The target, a thioredoxin family protein from the TACK group of archaea: MTAKKIIVVSASWEEASKYVKKAVSELAKEMGFEVEFKEEDYEFLDKYGVKNEYGGIDIPQVFIQDKEVIKYVMSRVPLNERGQPDIDAAKKILLEAMGEKS

The starting binder: MTIEEIYEELKKKFPDALYREHKTESGTYTVVRVDIGDVALEGKRADYIVIQLPGIKGKEPVITAYPKSEGYPVATIFDPEKLLEEIRENINN

The binder lays its strands and loops across a site that includes the target's exposed W13, acidic E40, helical Y42, E43 and D46, and loops around Y54 and R76. All structures and outcomes here are computed, and none comes from an experiment. Each mutant carries several swaps in the binder and is compared with the template, the best design so far.

Problem: What does R33K/P67V do in the second and fifth strands?

Solution: Computed binding goes up, and this mutant becomes the template. Like arginine, K33 lies against the target's W13 and hydrogen-bonds to its backbone. Position 67 makes no lasting contact either way, but valine generally suits strands better than proline. That might explain why binder Q52 and P54 now reach the target's G55–G56 stretch.

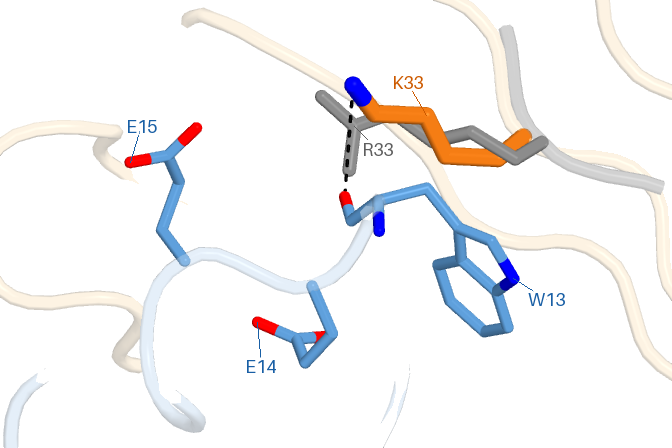
R33K beside target W13, E14 and E15, with the old side chain gray, the new one orange and the target's residues blue. Each close-up shows one of several predicted models, with close polar atoms joined by dashes; the text goes by what most predictions agree on, which may be fewer bonds.

Problem: How does T24N/K33R fare in the first two strands?

Solution: It is computed to be strongly unfavorable. Threonine touches the target's Y42, E43 and D46, hydrogen-bonding to the last, whereas asparagine only rests against D46. R33 adds a salt bridge to target E15, but the weakened hold on the helix may outweigh it.

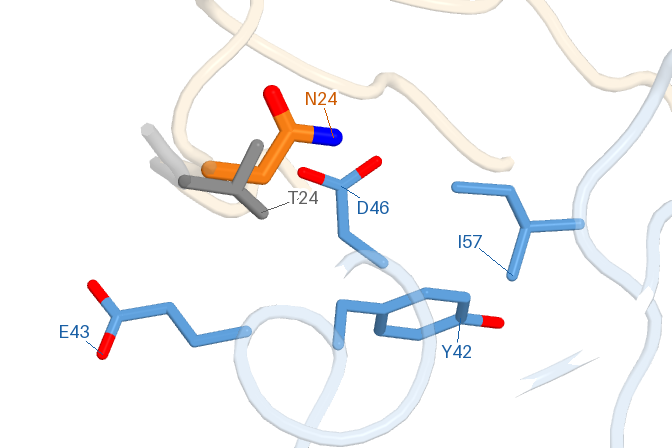
T24N with target Y42, E43 and D46.

Problem: What follows from R20G/Y48R/Y72R, spread over three strands?

Solution: Computed binding goes down sharply, and no reliable pose emerges. In the template, R20 pairs with the target's E40, Y48 hydrogen-bonds to E14, and Y72 lies against R76 and L79. Any of these could matter, and an arginine at 72 might also repel target R76.

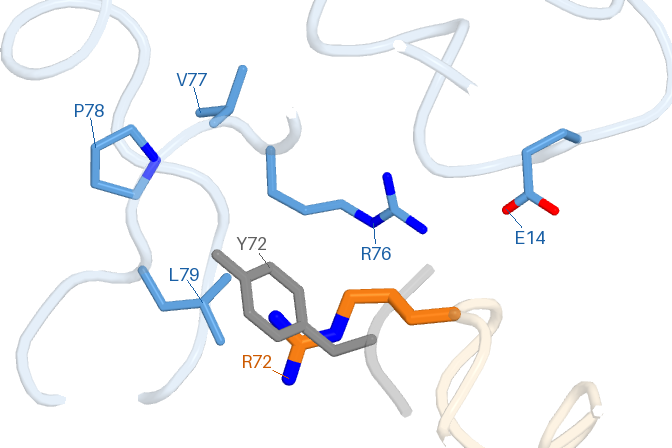
Y72R near target R76, V77 and L79.

Problem: Where does Y29F/K68R/G71R take the design?

Solution: Computed binding goes down. On the second strand, F29 still touches the target's Y42 and I57 but has no hydroxyl to bond with D46. R68 gains salt bridges to target E14 and D58, though it nears the like-charged R76. Loop residue 71 loses its backbone hydrogen bond to that arginine, and the pose shifts.

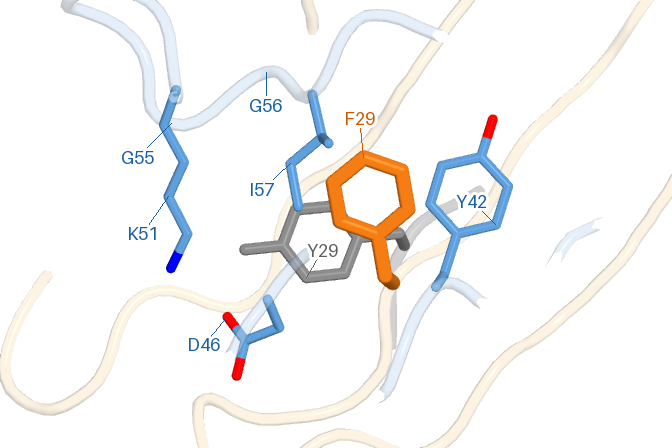
Y29F among target Y42, D46 and I57.

Problem: What happens with T24V/S69D, in the first and fifth strands?

Solution: The pair is computed to be unfavorable. Valine has threonine's shape without its hydroxyl, so the hydrogen bond to the target's D46 disappears, as do those from binder S26. D69 keeps serine's backbone bond to target Y19, which makes position 24 the likelier cause.

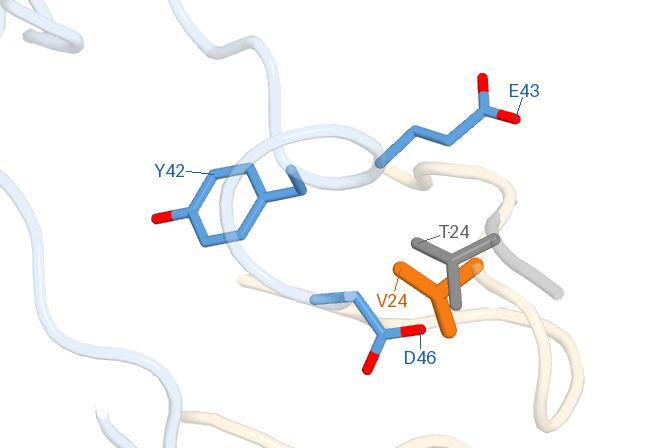
T24V facing target Y42, E43 and D46.

Problem: How does the binder respond to S26Y/Y48F/K68V?

Solution: Computed binding goes down steeply, leaving no trustworthy pose. The swaps remove the small loop serine that bonds to the target's D46, the tyrosine hydroxyl that bonds to E14, and the lysine resting on E15. Polar partners plausibly suit these acids better than hydrophobic bulk.

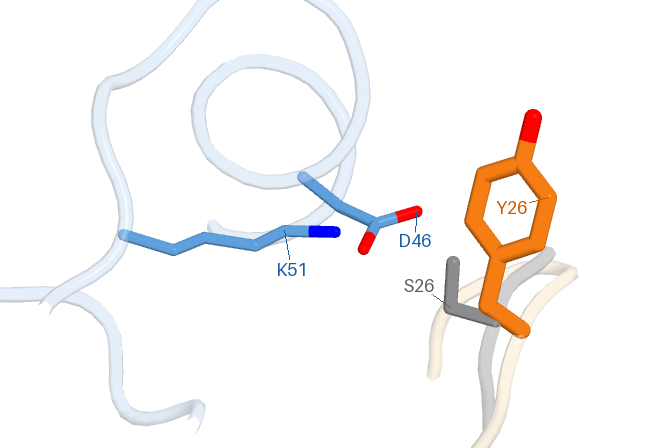
S26Y near target D46 and K51, with the mutant laid onto the template's pose.

Problem: What is the effect of Q52A/K68E, in the fourth and fifth strands?

Solution: Computed binding is essentially unchanged, and the template stays. Alanine gives up glutamine's hydrogen bond to the target's I57 backbone, but binder Y29 picks one up there. E68 forms a salt bridge with target R76 while approaching the like-charged E14, so gains and losses may cancel.

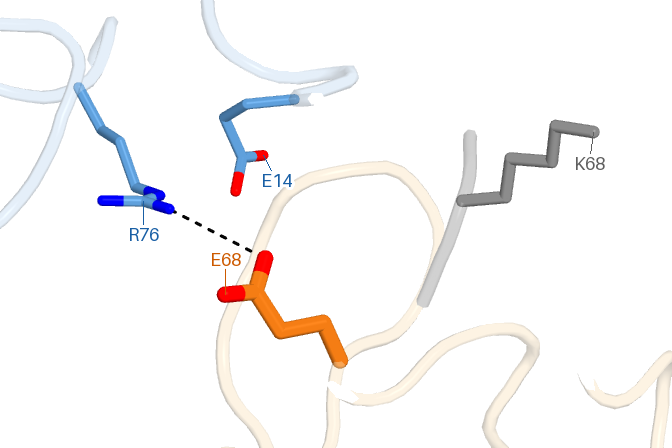
K68E with target E14 and R76, the old binder laid onto the new pose.

Problem: What comes of Y29N/V62I/G71H, in one strand and two loops?

Solution: This combination is computed to be unfavorable. The shorter N29 keeps the target's Y42 but loses I57 and D46, while I62 touches target Y54 as valine does. H71 adds contacts with target E15, A16, Y19 and V77, yet binder K33 and S69 lose hydrogen bonds. Filling more space does not guarantee a better fit.

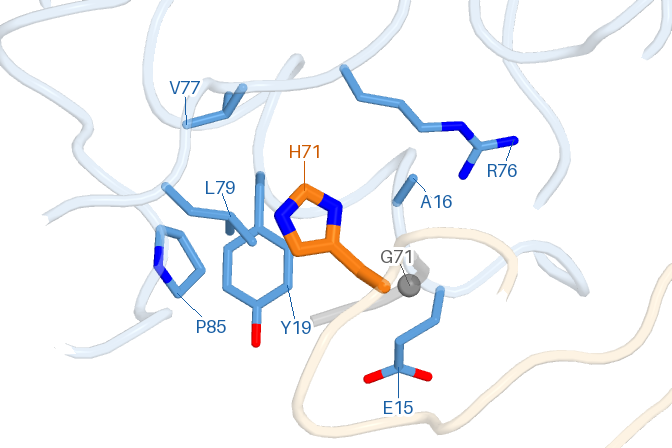
G71H with target E15, A16, Y19 and V77.

Problem: What about R45E/A75L, in the fourth and sixth strands?

Solution: Computed binding goes up, and both swaps join the template. Neither position touches the target steadily, before or after, so contacts do not explain the gain. An effect on the binder's own fold or charge is possible.

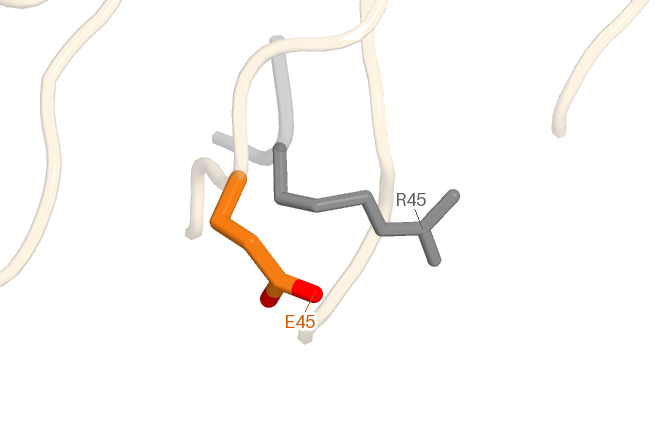
R45E, with no target residue close enough to be drawn.

Problem: How does Y29H/T64I/S69L work out in the second and fifth strands?

Solution: It is computed to be favorable and becomes the template. H29 keeps only the target's I57, giving up Y42 and D46, and position 69 has no steady contact before or after. Unlike threonine, I64 settles against target Y54, joined by binder P54. Hydrophobic cover for that ring may drive the gain, though no swap is tested alone.

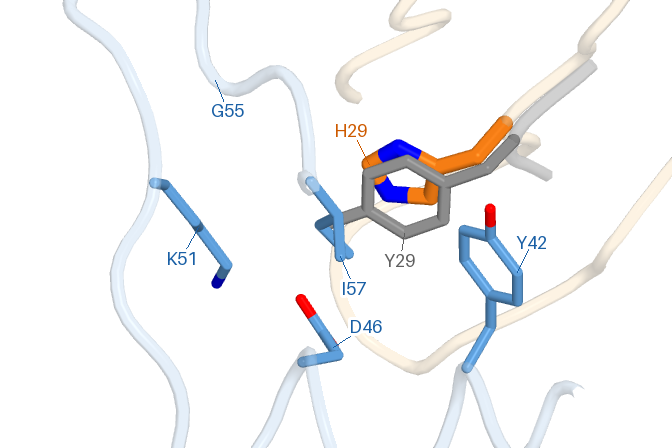
Y29H near target Y42, D46 and I57.

Problem: What does K23S/Q52G/G71E change?

Solution: Computed binding goes down a long way, with no dependable pose. In the template, K23 only grazes the target's E43, Q52 bonds to the I57 backbone, and G71 bonds to R76. The earlier mutant with Q52A holds level, so the cause may instead be a glycine loosening the fourth strand, or a side chain crowding position 71.

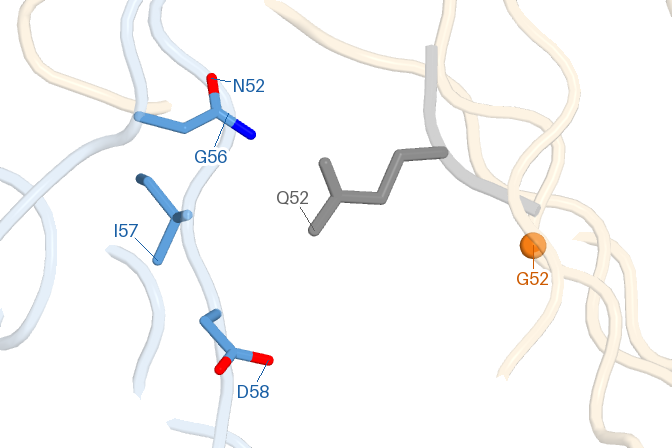
Q52G near target G56, I57 and D58, with the mutant laid onto the template's pose.

Problem: How do the loop swaps F14Y/S26N/V62Y perform?

Solution: They are computed to be very unfavorable. Binder position 14 stays off the interface, and Y62 still touches the target's Y54, though binder P54 no longer does. N26 keeps a side-chain bond to target D46, but the other hydrogen bonds to it from binder residues 24 to 26 vanish. This turn may need serine's small size.

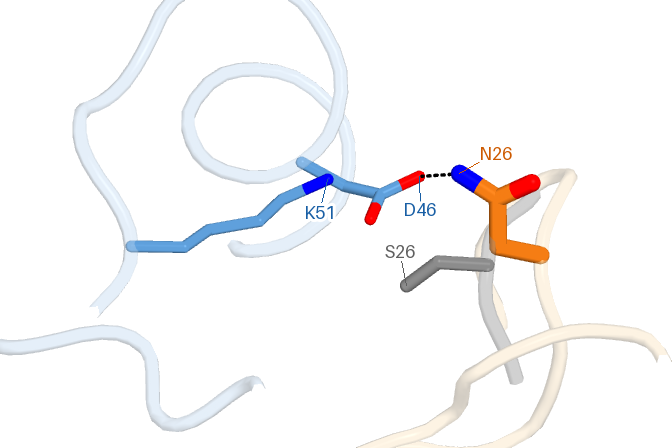
S26N beside target D46 and K51.

Problem: What results from L18K/Y72E, in the first and sixth strands?

Solution: Computed binding goes down markedly. Leucine lies against the target's W13, while lysine finds no steady partner. Y72 spans target Y19, R76, L79 and P85 and bonds to the V77 backbone, whereas glutamate offers only a salt bridge to R76. Charge appears a poor substitute for these nonpolar contacts.

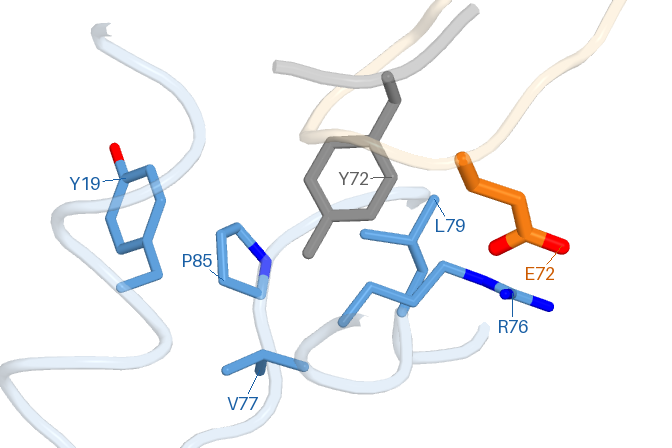
Y72E with target Y19, R76, V77, L79 and P85.

Problem: What if H29Y/K33R/V67P restores three starting residues?

Solution: The reversal is computed to be heavily unfavorable. Y29 regains its hydrogen bond to the target's D46, R33 holds W13 as lysine does, and P67 makes no steady contact. However, binder P54 and I64 both leave target Y54, perhaps because proline distorts the fifth strand.

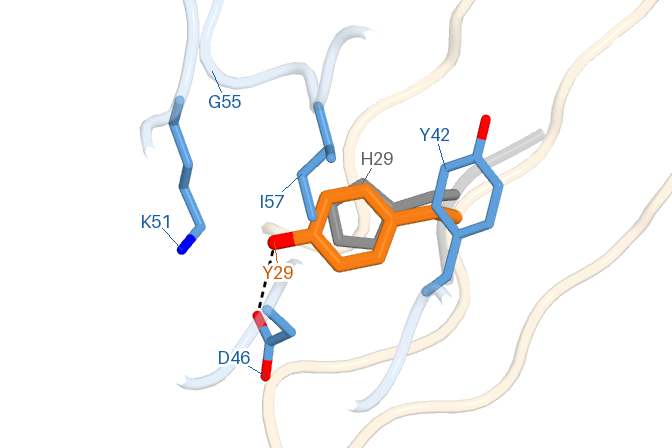
H29Y with target Y42, D46 and I57.

Problem: How does L18I/H29Y/F78D compare?

Solution: Computed binding goes down. I18 still touches the target's W13, and Y29 recovers Y42 and D46, although binder E25 loses its backbone bond to D46. In the binder's loop, replacing F78 with aspartate removes an aromatic partner from target Y54, a plausible source of the loss.

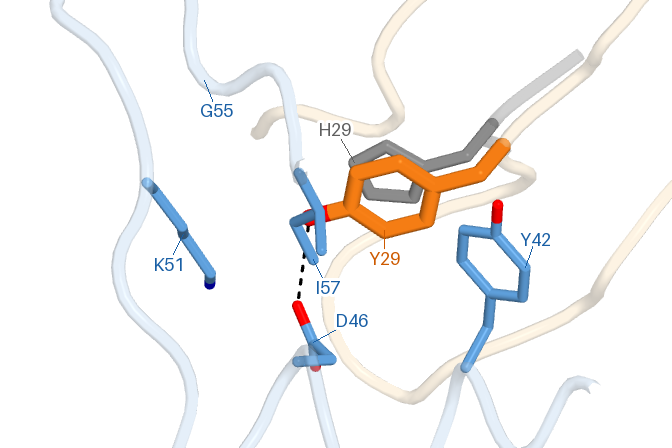
H29Y near target Y42, D46 and I57.

Problem: What does H22E/S26K do to the first strand and the loop after it?

Solution: Computed binding goes down drastically, and the pose is uncertain. H22 hydrogen-bonds to the target's E40 and rests on Y42, so a glutamate there would likely repel E40. Lysine could in principle pair with target D46, but may be too long for serine's place.

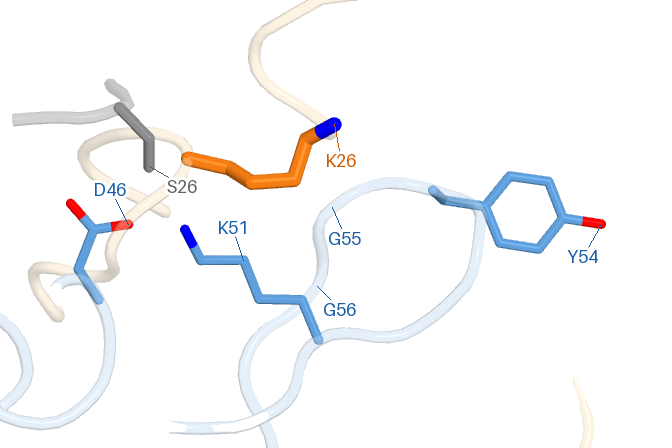
S26K near target D46 and K51, with the mutant laid onto the template's pose.

The best design carries Y29H/R33K/R45E/T64I/P67V/S69L/A75L, and its predicted binding is far better than the starting binder's, with a confidently modelled interface: MTIEEIYEELKKKFPDALYREHKTESGTHTVVKVDIGDVALEGKEADYIVIQLPGIKGKEPVIIAYVKLEGYPVLTIFDPEKLLEEIRENINN

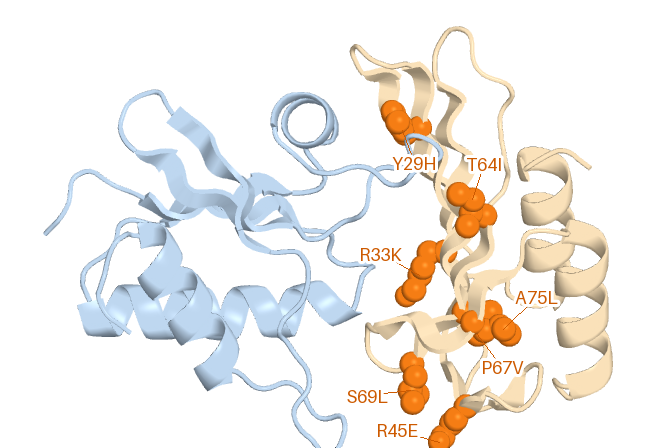
The final complex, with the target pale blue, the binder pale orange and side chains that differ from the start as orange spheres.

The predictions favor nonpolar cover for the target's exposed rings. Binder L18, V31, V50 and the stem of K33 surround W13, while binder P54, V62, I64 and F78 meet Y54. An aromatic at binder position 72 fits the patch around target R76 and L79.

The target's acids appear to want well-placed hydrogen-bond donors: binder R20 and H22 for E40, Y48 for E14, and the small hydroxyls of T24 and S26 for D46. The favored design also has histidine at 29, glycine at 71 and valine at 67, although grouped swaps leave their individual roles uncertain.

The predictions argue against charges in place of the nonpolar contacts, an acid facing target E40, larger residues at binder positions 26 and 71, and losing the hydroxyl at 24.